# A nanobody against a UspA domain protein from Owenia fusiformis

This site asks a binder to cover exposed aromatic and aliphatic side chains while accommodating the glutamates and polar backbone around them. It belongs to a UspA domain-containing protein from Owenia fusiformis and spans helix, strand and loop. Structures and outcomes alike are computed rather than measured, resting on a model's rating of each predicted interface.

Target sequence: MATQSNGRIVVIPVDSSDHAARAFNWYIDNIHSSQHRIHIIHVGEPIMPSTGSSLKSFNTEIWEAMLQEESRKAEELISRYTEKIKVLNIEAETYHEFSNNAGHAIVKYSEKHDASMIVMGSRGLGAIRRTFLGSVSDYVLHHANLPVLVIPKKNNAKAT

Starting nanobody (VHH): QVQLVETGGGLVQAGGSLRLSCAASGSTSSTLIYGWFRQAPGKEREFVATIYSGDGSTYYADSVKGRFTISRDNGKNMVYLQMHSLKPEDTAIYYCAAVSLPGPNSARINIYWGQGTQVTVSS

Computed backbone of the complex, before any changes:
């Protein structure tokens, strides 16, 4: 049992929301052990316009500036998590991708790396409705073939 | 590091078709986006089409939508631009682009460009 491979990979999708931060902190405080390795994944918004007709005079300088700004945001976001991980002397890796379907990207990454579990918030930046699950966590729960831990918002659990 | 080499440019009559190819080599496994851009004489380089490596989503400039198709062949590290119904205003140097991460544990994005291939559409 203790001789299993390089440790168990835990995939933790992050964005700038409090939901992602809460899920990460809960995992660190309650589950993490020396047998785990953390993979922080951020799935950014597509840098080009959506499927609409909004691209008109989109030159390379504008495109490069948008890419660099998104890179800067992702680096800042990821560094907040890796700084805490580094202080705790935890093995971690980071990954950044662009996708219209963050849930699909998370599931695909987790399967490719043979992850032991996914830990995520119930919602993310796009969660503006009163549903229990945002679209990303809902997708991951329905499509992942591995354990998924969803950390809900603590203060609103029993408001009724 | 990603190297990009475009081929397939040439002279074509208006209404004709042409297929551009972009061969990608080097550290291509970390590439997030491939794209095609073009630059007509005296103008700035402009967006034509992109394809995302993750989900295969494609995006097109309004001026080429319905006439051009971007695609990939992951097994050959090839990116294509199929062009139909070509117009004189499509005359330009066409550039392949790749957006990549430098390696593990980095959110920094690098942009690589090919040398370009000339497309000339005669009336």
């Amino acid at each position: 049992m203790a001789t299993q491979s390089n440790g168990r990979i835990v995939v933790i999708p992050v964005d700038s929301s409090d939901h992602a931060a809460r899920a990460f902190n809960w995992y660190i405080d309650n589950i993490h052990s020396s047998q785990h390795r953390i993979h922080i994944i951020h799935v950014g918004e597509p840098i080009m316009p959506s499927t609409g007709s909004s691209l008109k005079s989109f030159n390379t300088e504008i495109w490069e500036a948008m890419l660099q700004e998104e890179s800067r945001k992702a680096e800042e976001l990821i560094s907040r998590y890796t700084e805490k991980i580094k202080v705790l002397n935890i093995e971690a890796e980071t990954y950044h991708e662009f996708s219209n379907n963050a849930g699909h990207a998370i599931v695909k990454y987790s399967e490719k790396h043979d992850a032991s579990m996914i830990v995520m918030g119930s919602r993310g930046l796009g969660a503006i409705r009163r549903t229990f699950l945002g679209s990303v966590s809902d997708y991951v729960l329905h499509h992942a073939n591995l354990p998924v831990l969803v950390i809900p918002k603590k203060n609103n659990a029993k408001a009724t | 590091q990603v190297q990009l080499v475009e081929t397939g440019g040439g002279l074509v009559q208006a209404g004709g078709s042409l297929r551009l190819s972009c061969a990608a080599s080097g550290s291509t496994s970390s590439t997030l986006i491939y794209g095609w851009f073009r630059q007509a004489p005296g103008k700035e380089r402009e967006f034509v089409a992109t394809i995302y490596s993750g989900d295969g989503s494609t995006y097109y400039a309004d001026s080429v939508k319905g006439r051009f198709t971007i695609s990939r062949d992951n097994g050959k590290n090839m990116v294509y631009l199929q062009m139909h119904s070509l117009k004189p205003e499509d005359t330009a140097i066409y550039y392949c682009a790749a957006v990549s991460l430098p390696g593990p544990n980095s959110a920094r994005i690098n942009i690589y460009w090919g040398q370009g291939t000339q497309v000339t559409v005669s009336s």

Numbering is sequential along each chain, with no antibody scheme. Target residues are labelled as such; all others are the binder's. Each step is compared with the parent, the best design up to that point.

## CDR3 beside the target helix and strand

Step 1 changes Arg108 to Leu in CDR3, where the arginine forms a salt bridge with target Glu75. Predicted affinity increases, and this design becomes the parent. Leucine still lies against the glutamate, while neighbouring Ala107 gains a backbone hydrogen bond to it and a contact with target His96. A few contacts elsewhere lapse, but better seating of the loop may outweigh these and the salt bridge.

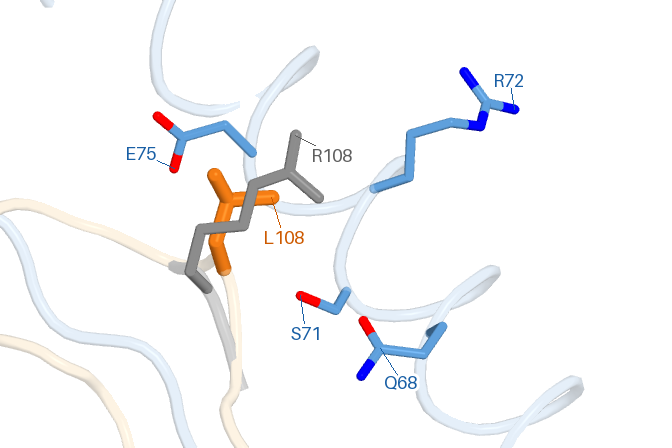
Arg108 to Leu near target Ser71 and Glu75, with the old side chain gray, the new one orange and target residues blue. Throughout, dashed lines are the polar contacts of just the one model drawn; the text follows the consensus of the predictions, so the two can differ.

Step 2 takes the new Leu108 to Phe, at the same contact with target Glu75. The variant is a far poorer predicted binder, with no reliable placement on the target. A rigid ring may not fit where the more flexible leucine and arginine do.

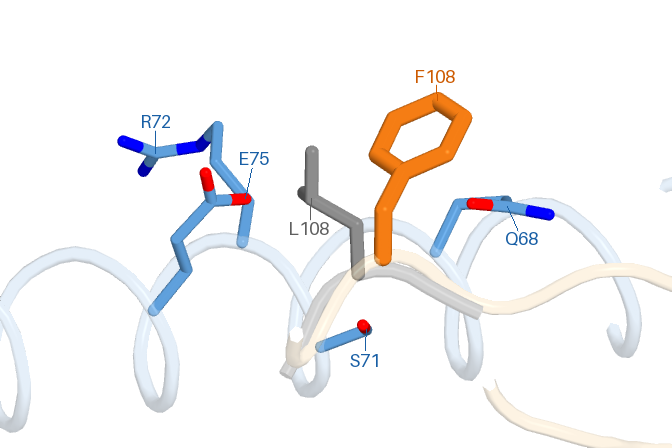
Leu108 to Phe near target Gln68, Ser71, Arg72 and Glu75.

In step 3, Pro104 to Ala alters a CDR3 residue with no consistent target contact. It scores far below the parent, and the complex becomes uncertain. Contacts do not explain this; proline's restricted backbone may hold the loop in shape.

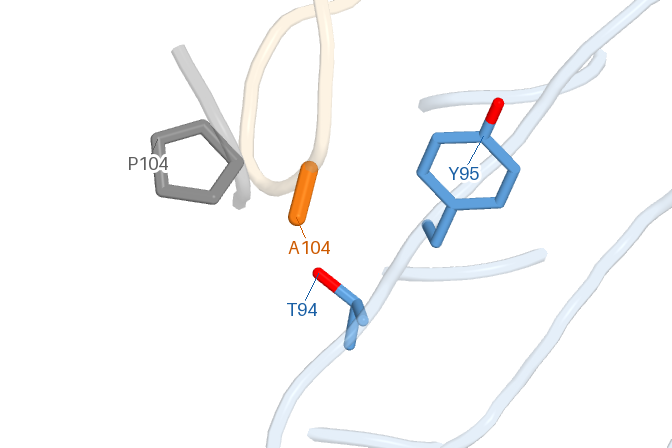
Pro104 to Ala near target Thr94 and Tyr95.

## CDR2 and the surrounding face

Step 4 combines Ile33 to Leu in CDR1, Tyr52 to Leu in CDR2 and Val99 to Ser in CDR3. Ile33 touches target Phe98, and Val99 touches target Trp63. Tyr52 rests against target Pro46 and Phe98 and hydrogen-bonds to the backbone of target Ile47. The combination is expected to reduce affinity. Both leucines keep hydrophobic contacts, but the Ile47 bond disappears and Ser99 leaves the tryptophan. Either loss could contribute.

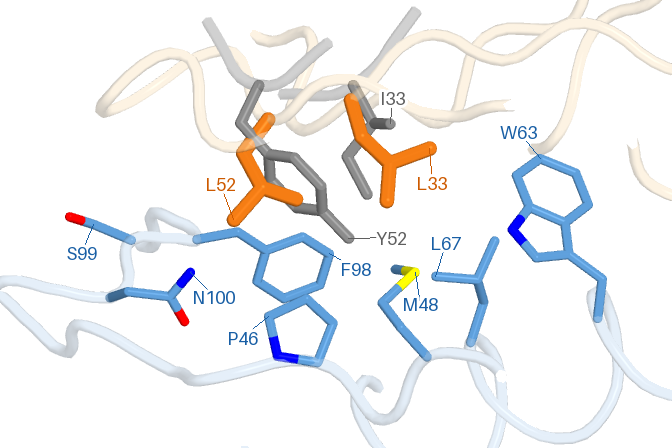
Tyr52 to Leu and Ile33 to Leu near target Pro46, Trp63 and Phe98.

Tyr59 to Arg, step 5, replaces a CDR2 ring that covers target Pro46 and Met48 and hydrogen-bonds to target Asn100. The calculation strongly disfavors it and yields no dependable complex. A charged, flexible chain is probably a poor cover for this nonpolar patch.

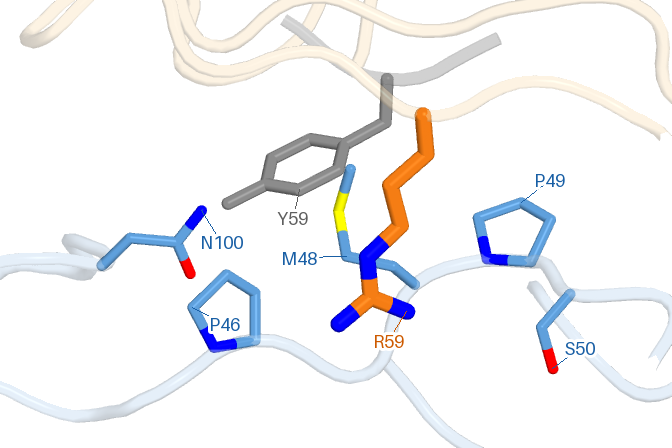
Tyr59 to Arg near target Pro46, Met48 and Asn100.

Step 6 brings together Asp55 to Tyr, Ala107 to Arg and Ile111 to Arg. Asp55 hydrogen-bonds to target Ser99. In CDR3, Ala107 nestles against target Ala74, Glu75 and His96, and Ile111 meets target Glu64 and Leu67. Predicted affinity decreases sharply, and the binding mode is unresolved. All three replacements are larger, so crowding is plausible, though none can be singled out.

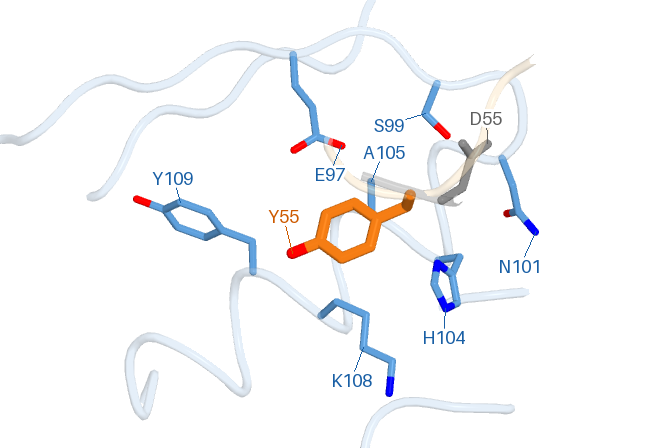
Asp55 to Tyr near target Ser99, His104 and Lys108.

Step 7 changes only Tyr52 to Met, removing the ring that bridges target Pro46 and Phe98. This design scores below the parent. Methionine retains Pro46 but loses Phe98 and the bond to target Ile47, suggesting that tyrosine's ring and hydroxyl are both useful.

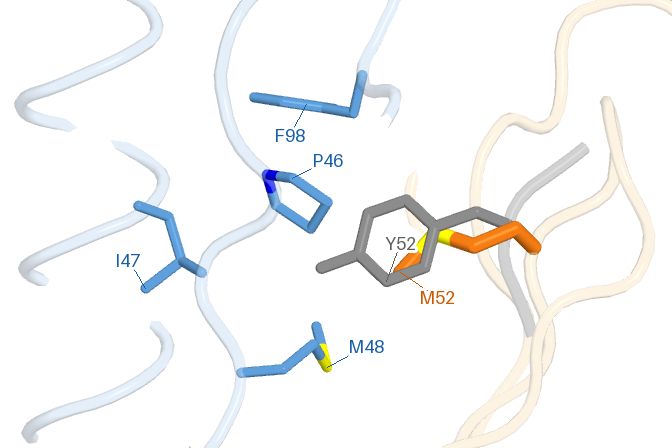
Tyr52 to Met near target Pro46, Ile47 and Phe98.

Step 8 joins Tyr52 to Leu with Ser53 to Thr and Ser57 to Asp. Unlike the tyrosine, neither serine has a stable target contact in the parent. Predicted affinity is essentially unchanged, and the parent stays. Leu52 touches target Pro46 and Met48, Thr53 remains unengaged, and Asp57 hydrogen-bonds to target Asn100. That bond may offset the loss of the tyrosine.

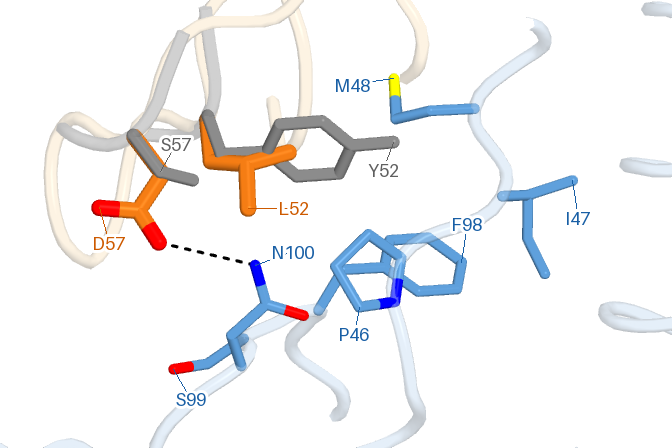
Tyr52 to Leu and Ser57 to Asp near target Pro46, Met48 and Asn100.

Step 9 makes Tyr52 to Glu, Asp55 to Thr and Ser106 to Lys. The first two contact target Phe98 and Ser99 respectively, while Ser106 in CDR3 only grazes target Glu75 and Thr94. The result is a much poorer predicted binder that the model cannot place with confidence. Burying a carboxylate among nonpolar groups could be costly, but the other substitutions may share responsibility.

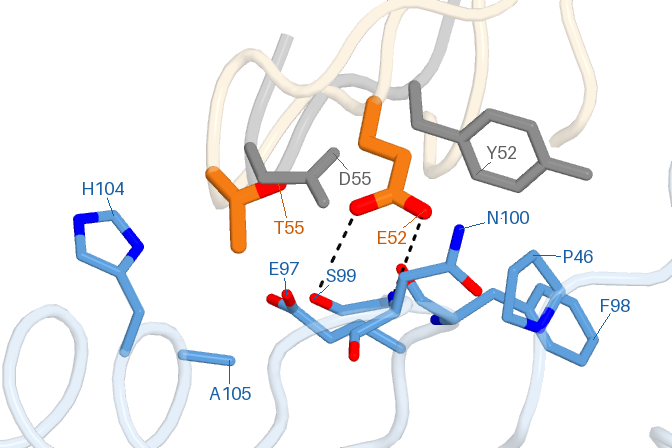
Tyr52 to Glu and Asp55 to Thr near target Pro46, Phe98 and Ser99.

In step 10, Asp55 to Arg reverses the charge of the residue bonded to target Ser99. It is expected to reduce affinity greatly, and no clear binding mode emerges. With target His104 and Lys108 nearby, this spot probably suits a short acidic side chain better than a long basic one.

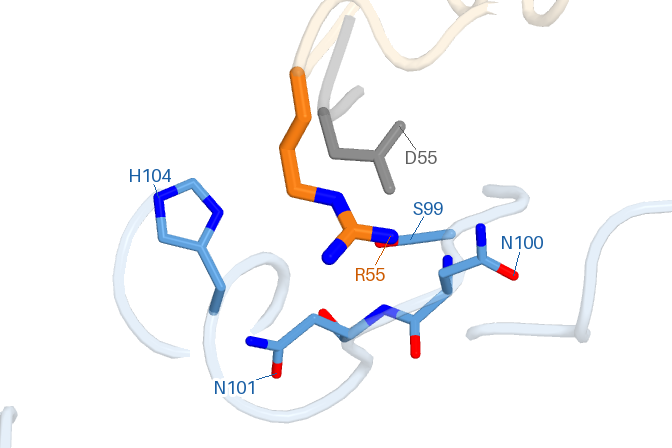
Asp55 to Arg, laid onto the earlier design's pose, near target Ser99 and His104.

Step 11 changes Tyr59 to Thr, shortening the side chain over target Pro46 and Met48. Predicted affinity decreases. Threonine only brushes target Met48, Ser50 and Asn100, the binder shifts, and framework hydrogen bonds to target Asn59 and Thr60 are lost. Together with the arginine result, this suggests that the ring helps position the whole binder.

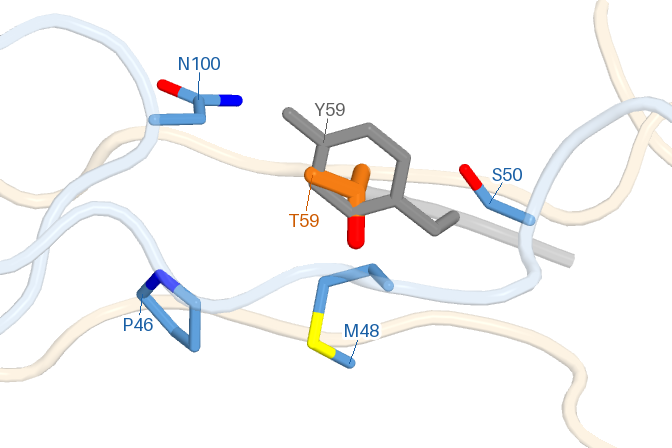
Tyr59 to Thr near target Pro46, Met48, Ser50 and Asn100.

Gly54 to Ser, step 12, adds a side chain where CDR2 makes just a backbone hydrogen bond to target Lys108. The calculation favors it, and it becomes the parent. Serine keeps that bond and adds others to target Glu97 and the backbone of target Phe98, although Asp55 loses its bond to target Ser99. A small hydroxyl group seems well matched to this polar strand edge.

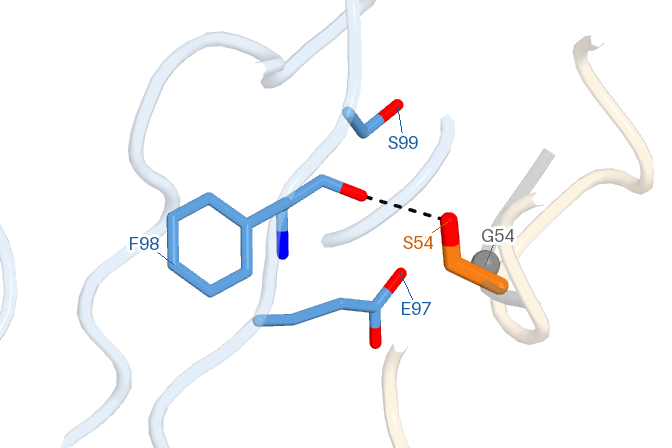
Gly54 to Ser near target Glu97, Phe98 and Ser99.

Step 13 combines Ser53 to Arg, Ser57 to Glu and, in CDR3, Pro102 to Ala. None of the old residues holds a lasting target contact. The set is expected to enhance affinity, and all three are carried forward. Arg53 forms a salt bridge with target Glu97 and a hydrogen bond to target Tyr95, while Glu57 reaches the backbone of target Asn100. Ala102 makes no regular contact. Longer polar side chains plausibly gain partners beyond serine's reach, but individual contributions are unknown.

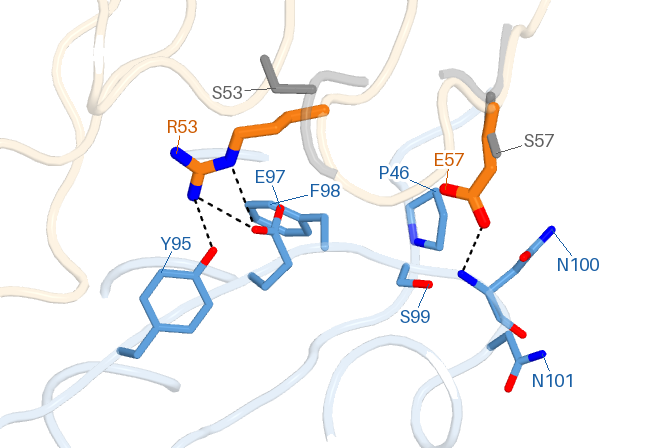
Ser53 to Arg and Ser57 to Glu near target Tyr95, Glu97 and Asn100.

## The hydrophobic contacts and the strand edge

Step 14 makes Tyr52 to Leu, Leu108 to Phe and Ile111 to Pro. The old residues lie against target Pro46 and Phe98, target Glu75, and target Trp63 and Glu64, respectively. The design scores far below the parent and has no trustworthy bound structure. Phe108 was enough for a similar prediction in step 2, though proline could also distort CDR3.

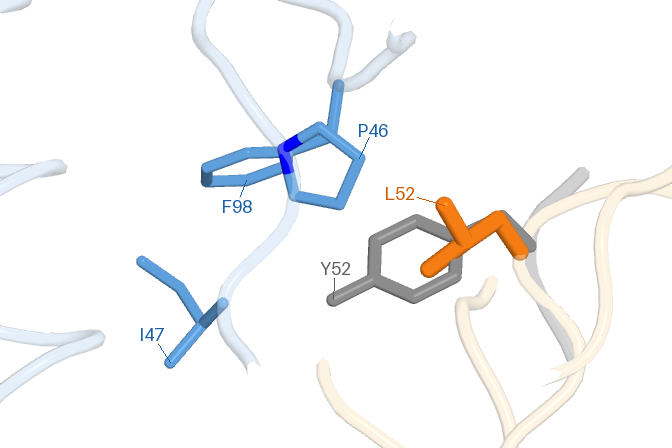
Tyr52 to Leu, laid onto the earlier design's pose, near target Pro46, Ile47 and Phe98.

Step 15 changes Ile109 to Arg, where CDR3 lies along target Leu67, Gln68 and Ser71. Predicted affinity falls steeply. Arginine keeps the backbone hydrogen bond to Ser71 and reaches target Phe98, but leaves Leu67 and Gln68, and Ala107 loses its own bond to Ser71. An unpaired charge probably fits this largely nonpolar spot badly.

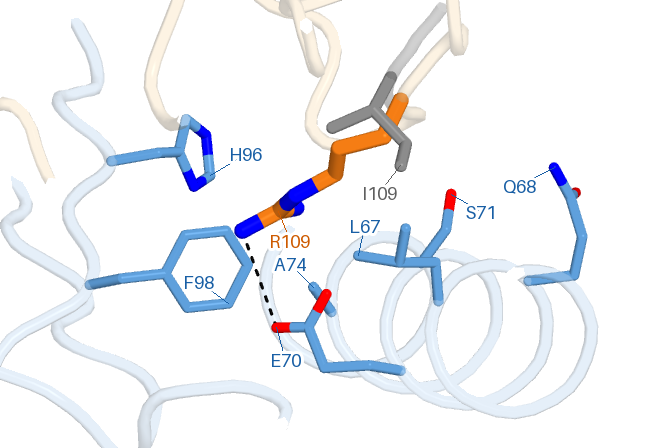
Ile109 to Arg near target Leu67, Gln68, Ser71 and Phe98.

In step 16, Asn105 to Leu replaces a CDR3 residue that hydrogen-bonds to target Thr94 through both backbone and side chain. The substitution is disfavored by the calculation. Leucine merely rests against target Glu93, and losing the Thr94 bonds likely accounts for the decline.

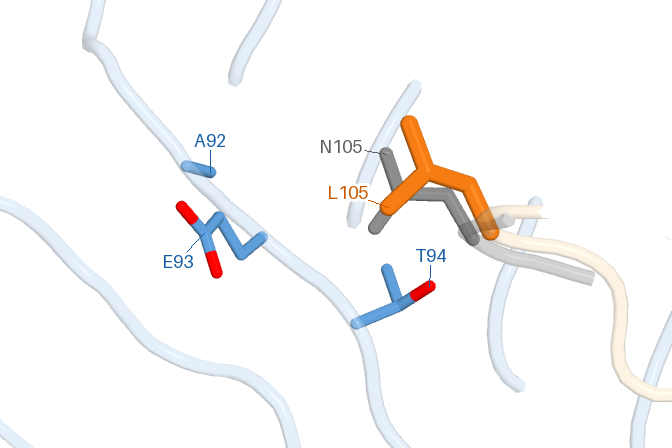
Asn105 to Leu near target Glu93 and Thr94.

Step 17 changes the same link to target Thr94, this time Asn105 to Arg. It scores about level with the parent and is not adopted. Arginine retains the backbone bond and forms a salt bridge with target Glu93, which may compensate for the missing amide.

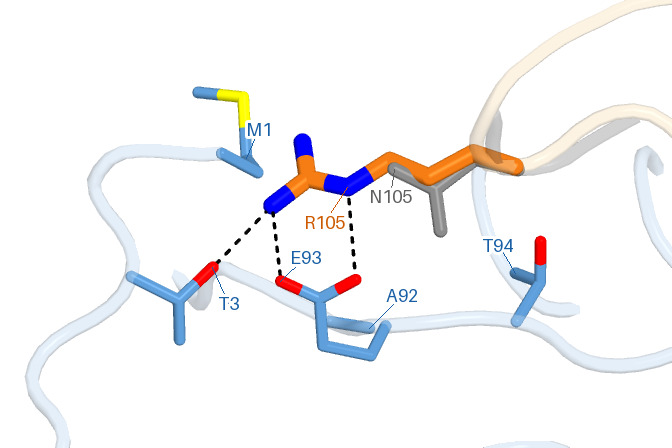
Asn105 to Arg near target Glu93 and Thr94.

## The assembled interface

The best design comes from step 13 and carries Ser53 to Arg, Gly54 to Ser, Ser57 to Glu, Pro102 to Ala and Arg108 to Leu. It is a far better predicted binder than the start, with a confidently modelled interface.

Final sequence: QVQLVETGGGLVQAGGSLRLSCAASGSTSSTLIYGWFRQAPGKEREFVATIYRSDGETYYADSVKGRFTISRDNGKNMVYLQMHSLKPEDTAIYYCAAVSLAGPNSALINIYWGQGTQVTVSS

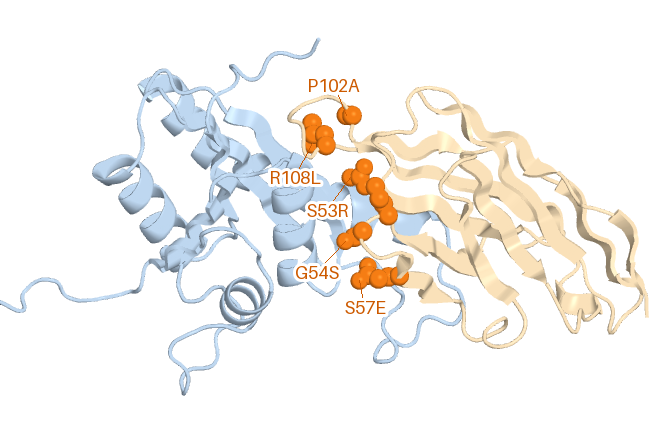
The whole final complex, with the target pale blue, the binder pale orange and side chains that differ from the start as orange spheres.

The predictions favor hydrophobic coverage bordered by well-placed polar groups. Tyrosines at 52 and 59 cover target Pro46, Met48 and Phe98 while making hydrogen bonds. Aliphatic residues at 99, 109 and 111 meet target Trp63 and Leu67, supported by framework Phe37 and Trp113, which no step varies. Ala107 lies close against the target helix, and the calculation prefers leucine beside it at 108.

At the border, the predictions favor serine at 54, aspartate at 55 near target His104 and Lys108, and asparagine or arginine at 105. Arg53 and Glu57 are supported as part of a set. The changes to avoid are arginine at 55, 59 or 109, phenylalanine at 108, methionine at 52, threonine at 59 and leucine at 105. Pro104 is worth keeping even without a steady target contact.